Q: The target is a DUF4154 domain-containing protein from Photobacterium: MLRRLYPALLYTIACLALPLSWAAQAKNQHSQRFSEHDIKAVYVYRLASFIRWPEGKNSNIKYCTLGEDRTTRSLHALFEKPSSRGKLEAIASLTDAALHCDLLFITHDAIQPITPLPQYKGLLTISDSPNMLSEGGMIELRTLNYQIKPILHKGNIHNGLLTVSSQLLRIALIADAKEDKGGKYE

The starting minibinder is: NLTPSEGLKKVADLIKEYEDQPGSAEEFKKAFEKAFAKLKEAAEGEKEVKGRMEQLKQLYEQLLKKLEQ

This is the structural model for those sequences.
């Protein structure tokens, strides 16, 4: 009688579904591990503490993003946490950056429309785009051997009247050491 | 009657409007310089506004250099 087989099959499916539900919960706990984009977002957030802004501005650092990608979404998620300091704003133009930003993260796709990148007084520029430093940017976040390394262009940073802490200088890579002395030779 | 924030916005809007739809560069320069002078007066004693004002000026100067090419 087919009716007896169907109830047994339904119980078997339900039992298998319970382990799948627990596996989904384990994946949710496992998905709490940080992605590459989450790690980049933490770098962007923390890099401000290694920078001295002109006029003694070291609090209320205004973070901005130009362009949208997975890293900017991770950064927005980080700033939704009550423990985060400062504010994050998605902007659409360099005029918005001049109005509202102290630290600007620029996505790869947003680089070309705004080259050369700004070196405005008191505006720190960060990107994970290749060659952003040669386009006038200040800090590149590069993935090397599954690690994220900040790469500093000291000359571009100096032109923005920003100062890098010795702590960051010790752990970062330095792009073109000769150009890093450009502010001192001006 | 113009607040520092309103002055910043006016100068920024002039730059953005010119970038979006370029017209006469001479008219743009005149409008920018007029708005920037008003902003400079409103920004007196306001350090953060002066910083933003200087950033807008740097953006304007970069735009002018592109017009010479």
């Amino acid at each position: 009688m087919l009716r007896r087989l169907y109830p047994a099959l339904l119980y078997t499916i339900a039992c298998l579904a319970l382990p799948l539900s627990w596996a989904a919960q384990a994946k949710n706990q496992h998905s709490q591990r940080f992605s590459e984009h989450d790690i980049k977002a933490v770098y962007v957030y923390r890099l401000a503490s290694f920078i001295r802004w002109p006029e003694g501005k070291n609090s209320n650092i205004k973070y901005c993003t130009l362009g949208e990608d997975r890293t900017t979404r991770s950064l927005h998620a980080l700033f939704e946490k009550p423990s985060s300091r400062g504010k994050l704003e998605a902007i659409a133009s360099l005029t918005d950056a001049a109005l509202h930003c102290d630290l600007l993260f620029i996505t790869h796709d947003a680089i070309q429309p705004i080259t050369p990148l700004p070196q405005y007084k008191g505006l720190l520029t960060i990107s994970d785009s290749p060659n952003m430093l040669s386009e006038g940017g200040m800090i590149e976040l590069r993935t090397l051997n599954y690690q994220i390394k900040p790469i500093l262009h000291k000359g571009n940073i100096h032109n923005g009247l920003l100062t890098v802490s010795s702590q960051l200088l010790r752990i970062a890579l330095i792009a073109d050491a000769k150009e890093d002395k450009g502010g001192k030779y001006e | 009657n113009l607040t520092p924030s309103e002055g910043l916005k006016k100068v920024a809007d002039l730059i953005k409007e010119y970038e979006d739809q370029p017209g006469s560069a001479e008219e743009f320069k005149k409008a920018f310089e007029k708005a920037f002078a008003k902003l400079k007066e409103a920004a007196e004693g306001e350090k953060e506004v002066k910083g933003r004002m200087e950033q807008l000026k740097q953006l304007y100067e970069q735009l002018l250099k592109k017009l010479e090419q």

A: All structures and binding effects here are computed, not measured.

Q: Does Leu56 to Lys make the binder bind the target better?

A: No, it is predicted to bind worse. Leu56, on the binder's third helix, rests against target Ala98. With lysine, no reliable bound arrangement emerges, possibly because a charge is costly in this nonpolar spot.

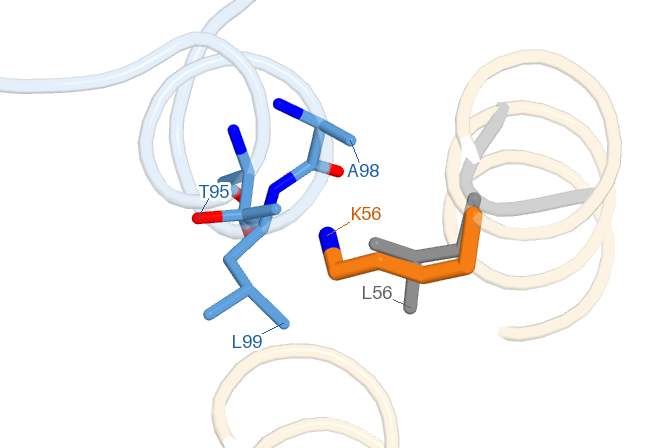
Leu56 to Lys, overlaid on the earlier pose near target Thr95, Ala98 and Leu99, with the old side chain gray, the new one orange and target residues blue. Here and below, any dashes link polar atoms that lie close in one sampled model; the text counts only contacts that most of the models share.

Q: Is the Gln55 to Leu design a tighter or looser binder than the running best?

A: Neither; predicted affinity is about equal. Leucine keeps glutamine's contacts with target Ala98 and Tyr120, but binder positions 55 and 58 both lose hydrogen bonds to the target's Lys121 backbone. New contacts, including a bond from binder Arg52 to the Ala98 backbone, may compensate. The starting design stays.

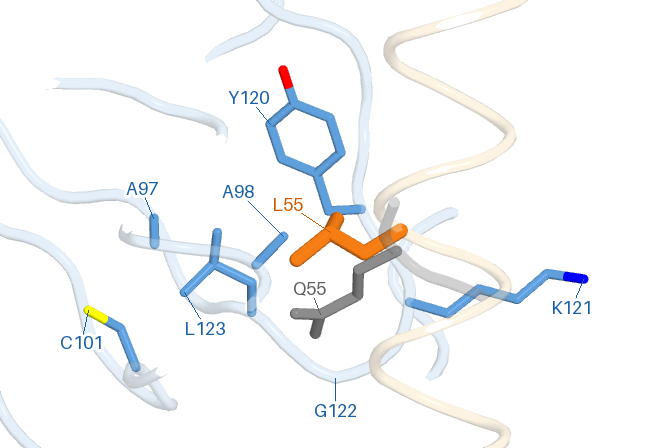
Gln55 to Leu, with target Ala98, Tyr120 and Lys121.

Q: Does Gly51 to Tyr strengthen binding?

A: Yes, modelled binding strengthens. Gly51, on the third helix, makes no lasting target contact. Tyrosine lies against target Pro54 and Lys57 and hydrogen-bonds to the Gly122 backbone, so a large ring with a polar tip seems to suit these loops. This becomes the running best.

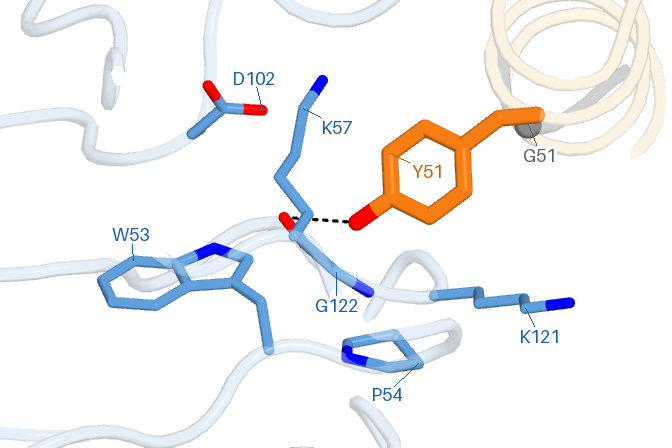
Gly51 to Tyr, with target Pro54, Lys57 and Gly122.

Q: Claim: the design with Gln55 to Gly and Leu59 to Ala beats the running best. Agree or disagree?

A: Agree, it is predicted to bind far better. Gly55 only grazes target Ala98 and Tyr120 and loses the bond to Lys121. Ala59 keeps Tyr120 but gives up Leu94 and Thr95, while binder Glu54 gains contact with target Lys121. Smaller side chains may let the helix settle more comfortably, though neither edit can be credited alone. Both carry forward.

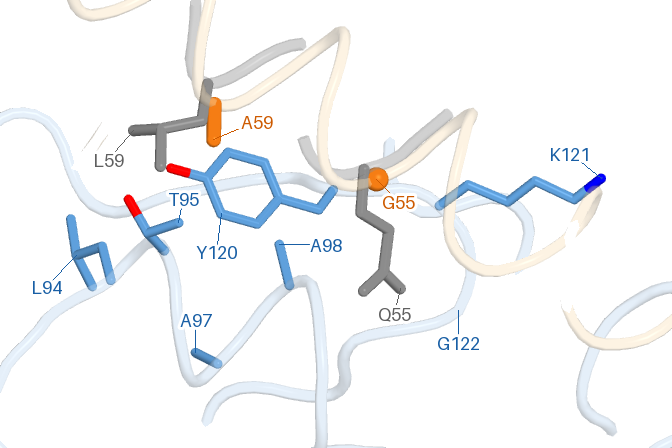
Gln55 to Gly and Leu59 to Ala, with target Leu94, Thr95, Ala98 and Tyr120.

Q: Is Lys66 to Gln an upgrade for binding?

A: No, it is a predicted downgrade. Lys66, near the third helix's end, hydrogen-bonds to the backbone of target Thr115. The shorter, neutral glutamine makes no lasting contact, probably for lack of reach, and binder Gln62 loses its bond to target Tyr120.

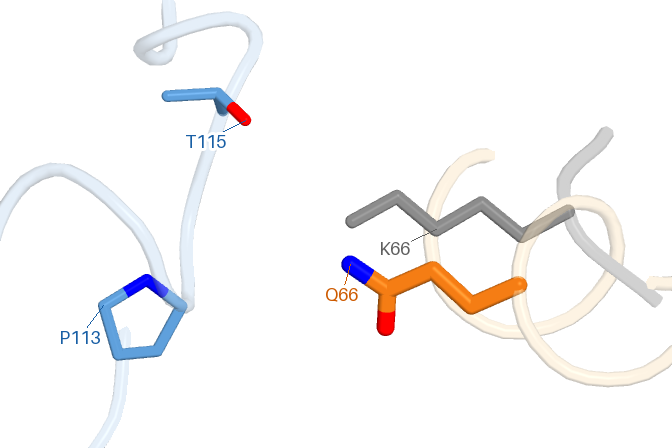
Lys66 to Gln, with target Pro113 and Thr115.

Q: Does Ala59 to Ile make it bind better?

A: No, computed binding is worse. Isoleucine keeps target Tyr120 and adds Thr95, but binder Ile15 loses Thr95 and binder Leu56 loses Leu99, the target residue it now rests on. The branched side chain may push its neighbours off the target's helix.

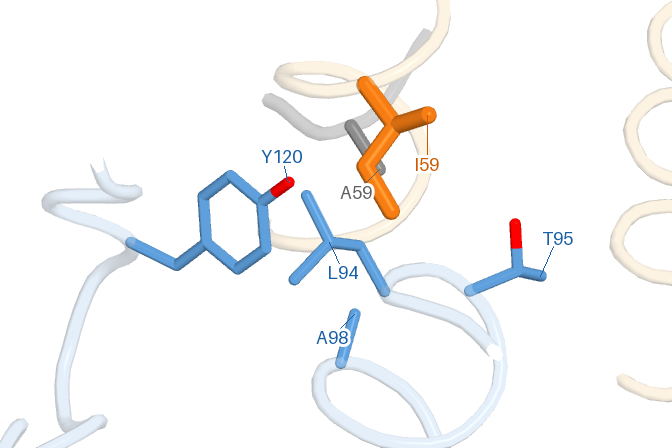
Ala59 to Ile, with target Thr95, Ala98 and Tyr120.

Q: Relative to the running best, is the Gly55 to Trp design tighter or looser?

A: Far looser, by prediction. Where glycine hardly meets the target, tryptophan presses against Ala97, Ala98, Tyr120 and Leu123. However, binder Leu8 loses its contact with target Leu99, Arg52 its bond to that residue's backbone, and Tyr51 its contact with Lys57. The ring probably acts as a wedge, displacing more useful contacts.

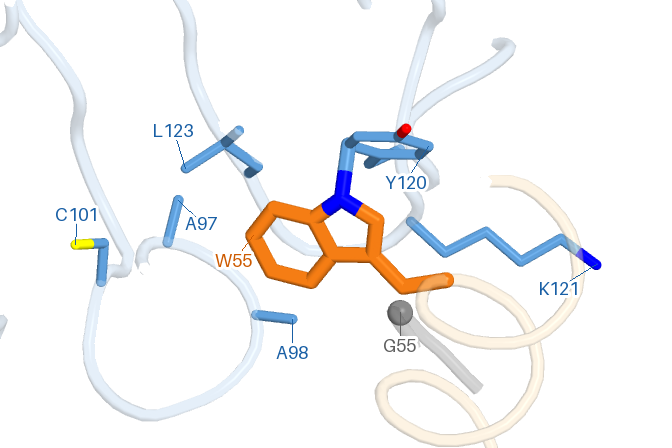
Gly55 to Trp, with target Ala97, Ala98, Tyr120 and Leu123.

Q: Do Ala12 to Ser and Glu54 to Tyr together strengthen binding?

A: No, predicted binding gets much weaker. Position 12, on the first helix, only brushes target Thr95 and Leu99 with either side chain. Tyr54 still touches target Lys121 but cannot form glutamate's salt bridge, and binder Tyr51 loses contact with that lysine. This design alone cannot divide the cost between the edits.

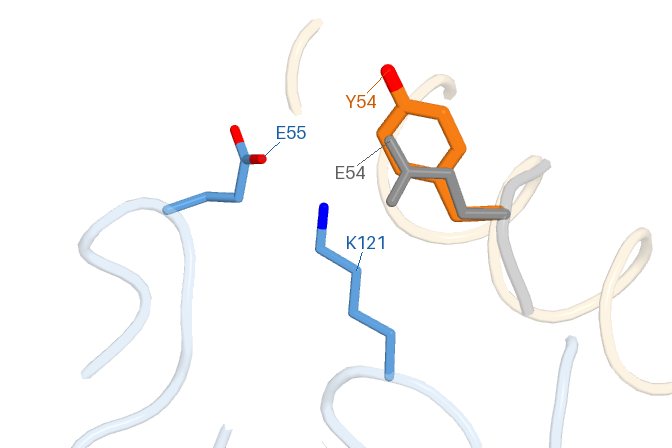
Glu54 to Tyr, with target Glu55 and Lys121.

Q: Claim: the Gln58 to Ala design binds better than the running best. Agree or disagree?

A: Disagree; it is expected to bind far worse. Gln58 lies against target Tyr120 and hydrogen-bonds to the Lys121 backbone. Alanine keeps only the tyrosine contact, and binder Tyr51 also loses Lys121. A methyl group seems too small to cover this loop.

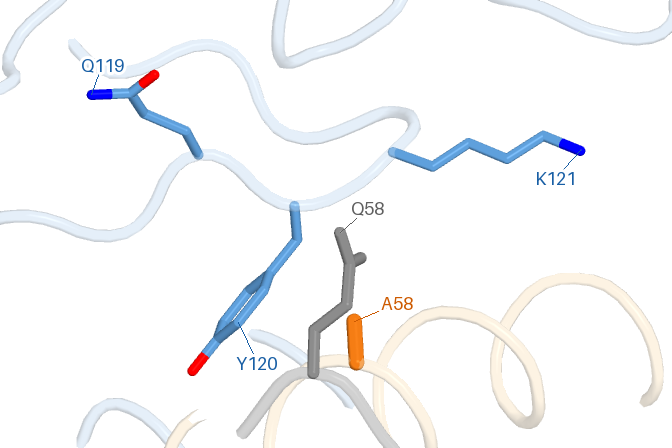
Gln58 to Ala, with target Gln119, Tyr120 and Lys121.

Q: Is Glu54 to Tyr on its own an upgrade?

A: No, it is a modelled downgrade. Tyrosine removes a negative charge near target Glu55 and still touches Lys121, but the lost salt bridge apparently matters more. The drop is smaller than with Ala12 to Ser included, suggesting that serine carries its own cost.

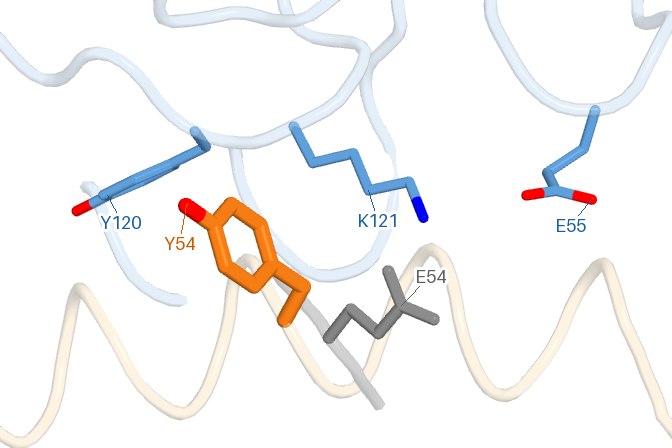
Glu54 to Tyr, with target Glu55, Tyr120 and Lys121.

Q: Does Leu56 to Ala improve binding?

A: No, predicted binding falls sharply. Alanine still touches target Leu99, but on the binder's first helix Leu8 loses Leu99 and Lys16 loses Thr95, despite some gains along the third helix. Together with the lysine result, this suggests that leucine's nonpolar bulk supports both helices against the target.

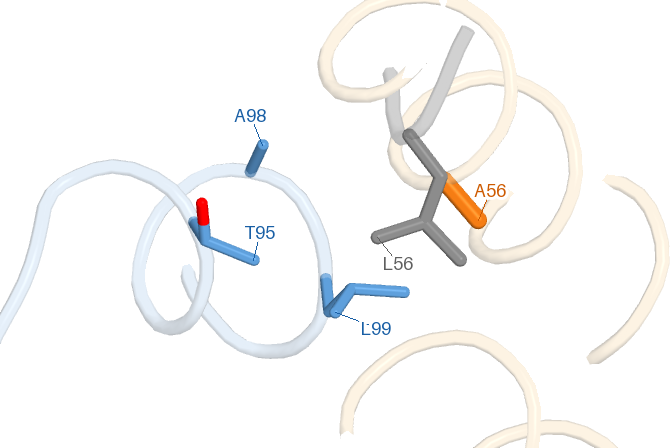
Leu56 to Ala, with target Thr95, Ala98 and Leu99.

Q: With Ala12 to Ser and Glu48 to Ser, is the design tighter or looser than the running best?

A: It is computed to be far looser. Ser48, on the third helix, gives up glutamate's salt bridge with target Lys57. Binder Tyr51 also loses that lysine, and Gln58 loses its bond to target Lys121. Ser12 skims Thr95 and Leu99 just as alanine does, so its contacts explain little. Either edit or both could be responsible.

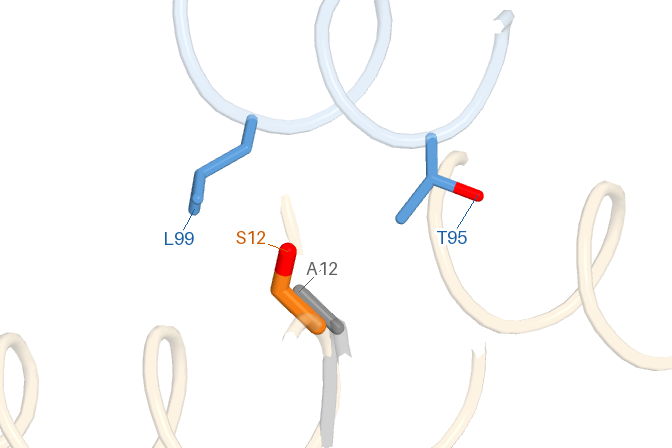
Ala12 to Ser, with target Thr95 and Leu99.

Q: Do Arg52 to Met and Glu54 to His strengthen binding?

A: No, predicted binding is much weaker. Arg52 hydrogen-bonds to the backbones of target Leu99 and Cys101 and forms a salt bridge with Asp102, while Glu54 pairs with Lys121. The new design has no dependable bound structure. Methionine cannot supply arginine's polar contacts and histidine lacks glutamate's negative charge, but their separate effects are unresolved.

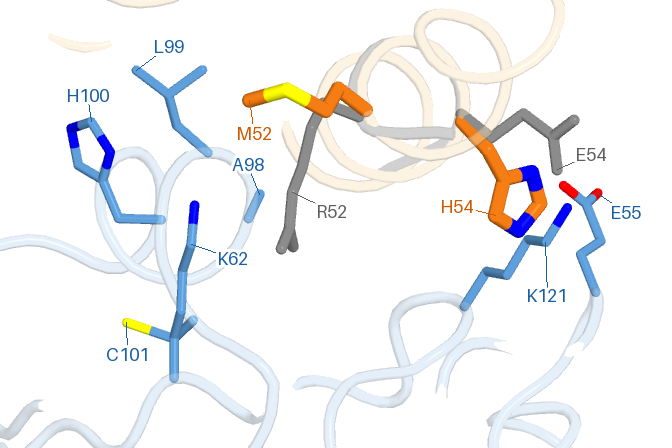
Arg52 to Met and Glu54 to His, overlaid on the earlier pose near target Leu99, Cys101 and Lys121.

Q: Claim: the Glu19 to Asn design is a better binder than the running best. Agree or disagree?

A: Disagree; modelled binding is far worse. Glu19, on the first helix, hydrogen-bonds to target Thr95, which the shorter asparagine seemingly cannot reach. Binder Lys16 also loses a salt bridge with target Asp96, and Gln62 loses its bonds to Pro116 and Tyr120.

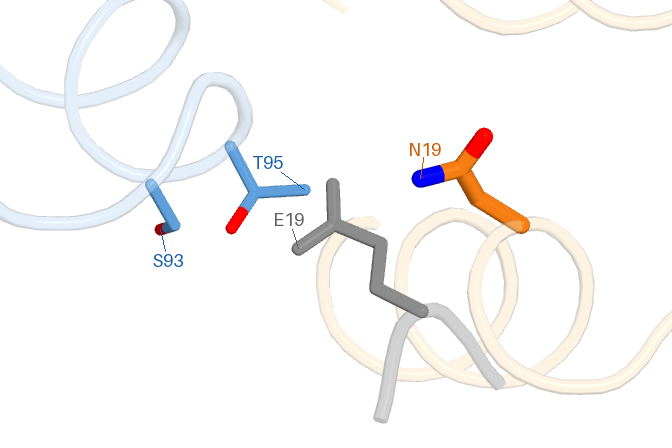
Glu19 to Asn, with target Ser93 and Thr95.

Q: Is Gln58 to Met an upgrade over the running best?

A: Yes, it is a predicted upgrade, and it carries forward. Methionine gives up the bond to the target's Lys121 backbone but lies against both Tyr120 and Lys121. Binder Gln62 trades its bonds to Pro116 and Tyr120 for one to the Gln119 backbone, and Lys66 gains contact with Pro116, although Lys16 loses Asp96. Given the alanine result, length and surface coverage at position 58 seem to matter more than the hydrogen bond.

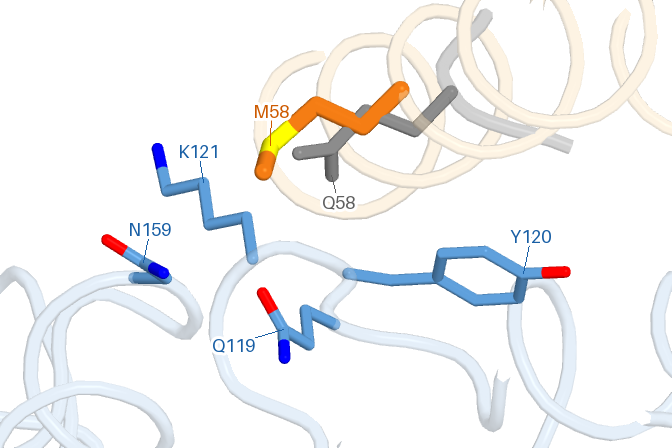
Gln58 to Met, with target Gln119, Tyr120 and Lys121.

Q: Which design is best overall?

A: The one combining Gly51 to Tyr, Gln55 to Gly, Gln58 to Met and Leu59 to Ala. Its interface is modelled with confidence, and it is predicted to bind far better than the start.

Its sequence is: NLTPSEGLKKVADLIKEYEDQPGSAEEFKKAFEKAFAKLKEAAEGEKEVKYRMEGLKMAYEQLLKKLEQ

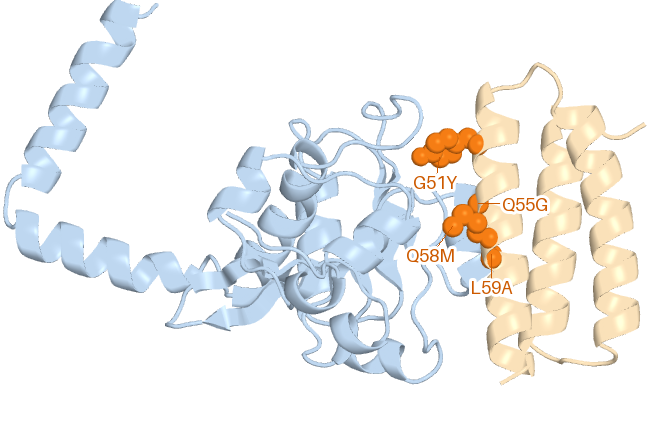
The final complex, with the target pale blue, the binder pale orange and side chains that differ from the start as orange spheres.

Q: What does this target want from a binder?

A: The predictions favor nonpolar cover for target Thr95 and Leu99, provided by binder Leu8, Ala12, Ile15 and especially Leu56. Against the target's loops, they favor tyrosine at binder position 51 and a long, flexible methionine at 58, with small residues at 55 and 59.

They also favor keeping long polar side chains around that centre: binder Glu19 for target Thr95, Glu54 for Lys121 and Lys66 for the Thr115 backbone. Binder Arg52, which bonds to Leu99, Cys101 and Asp102, and Glu48, which pairs with Lys57, look worth keeping too, though each is changed only alongside another edit.

They disfavor tryptophan at 55, isoleucine at 59, a charged or small residue at 56, alanine at 58, loss of the negative charge at 54, shorter side chains at 19 and 66, and probably serine at 12.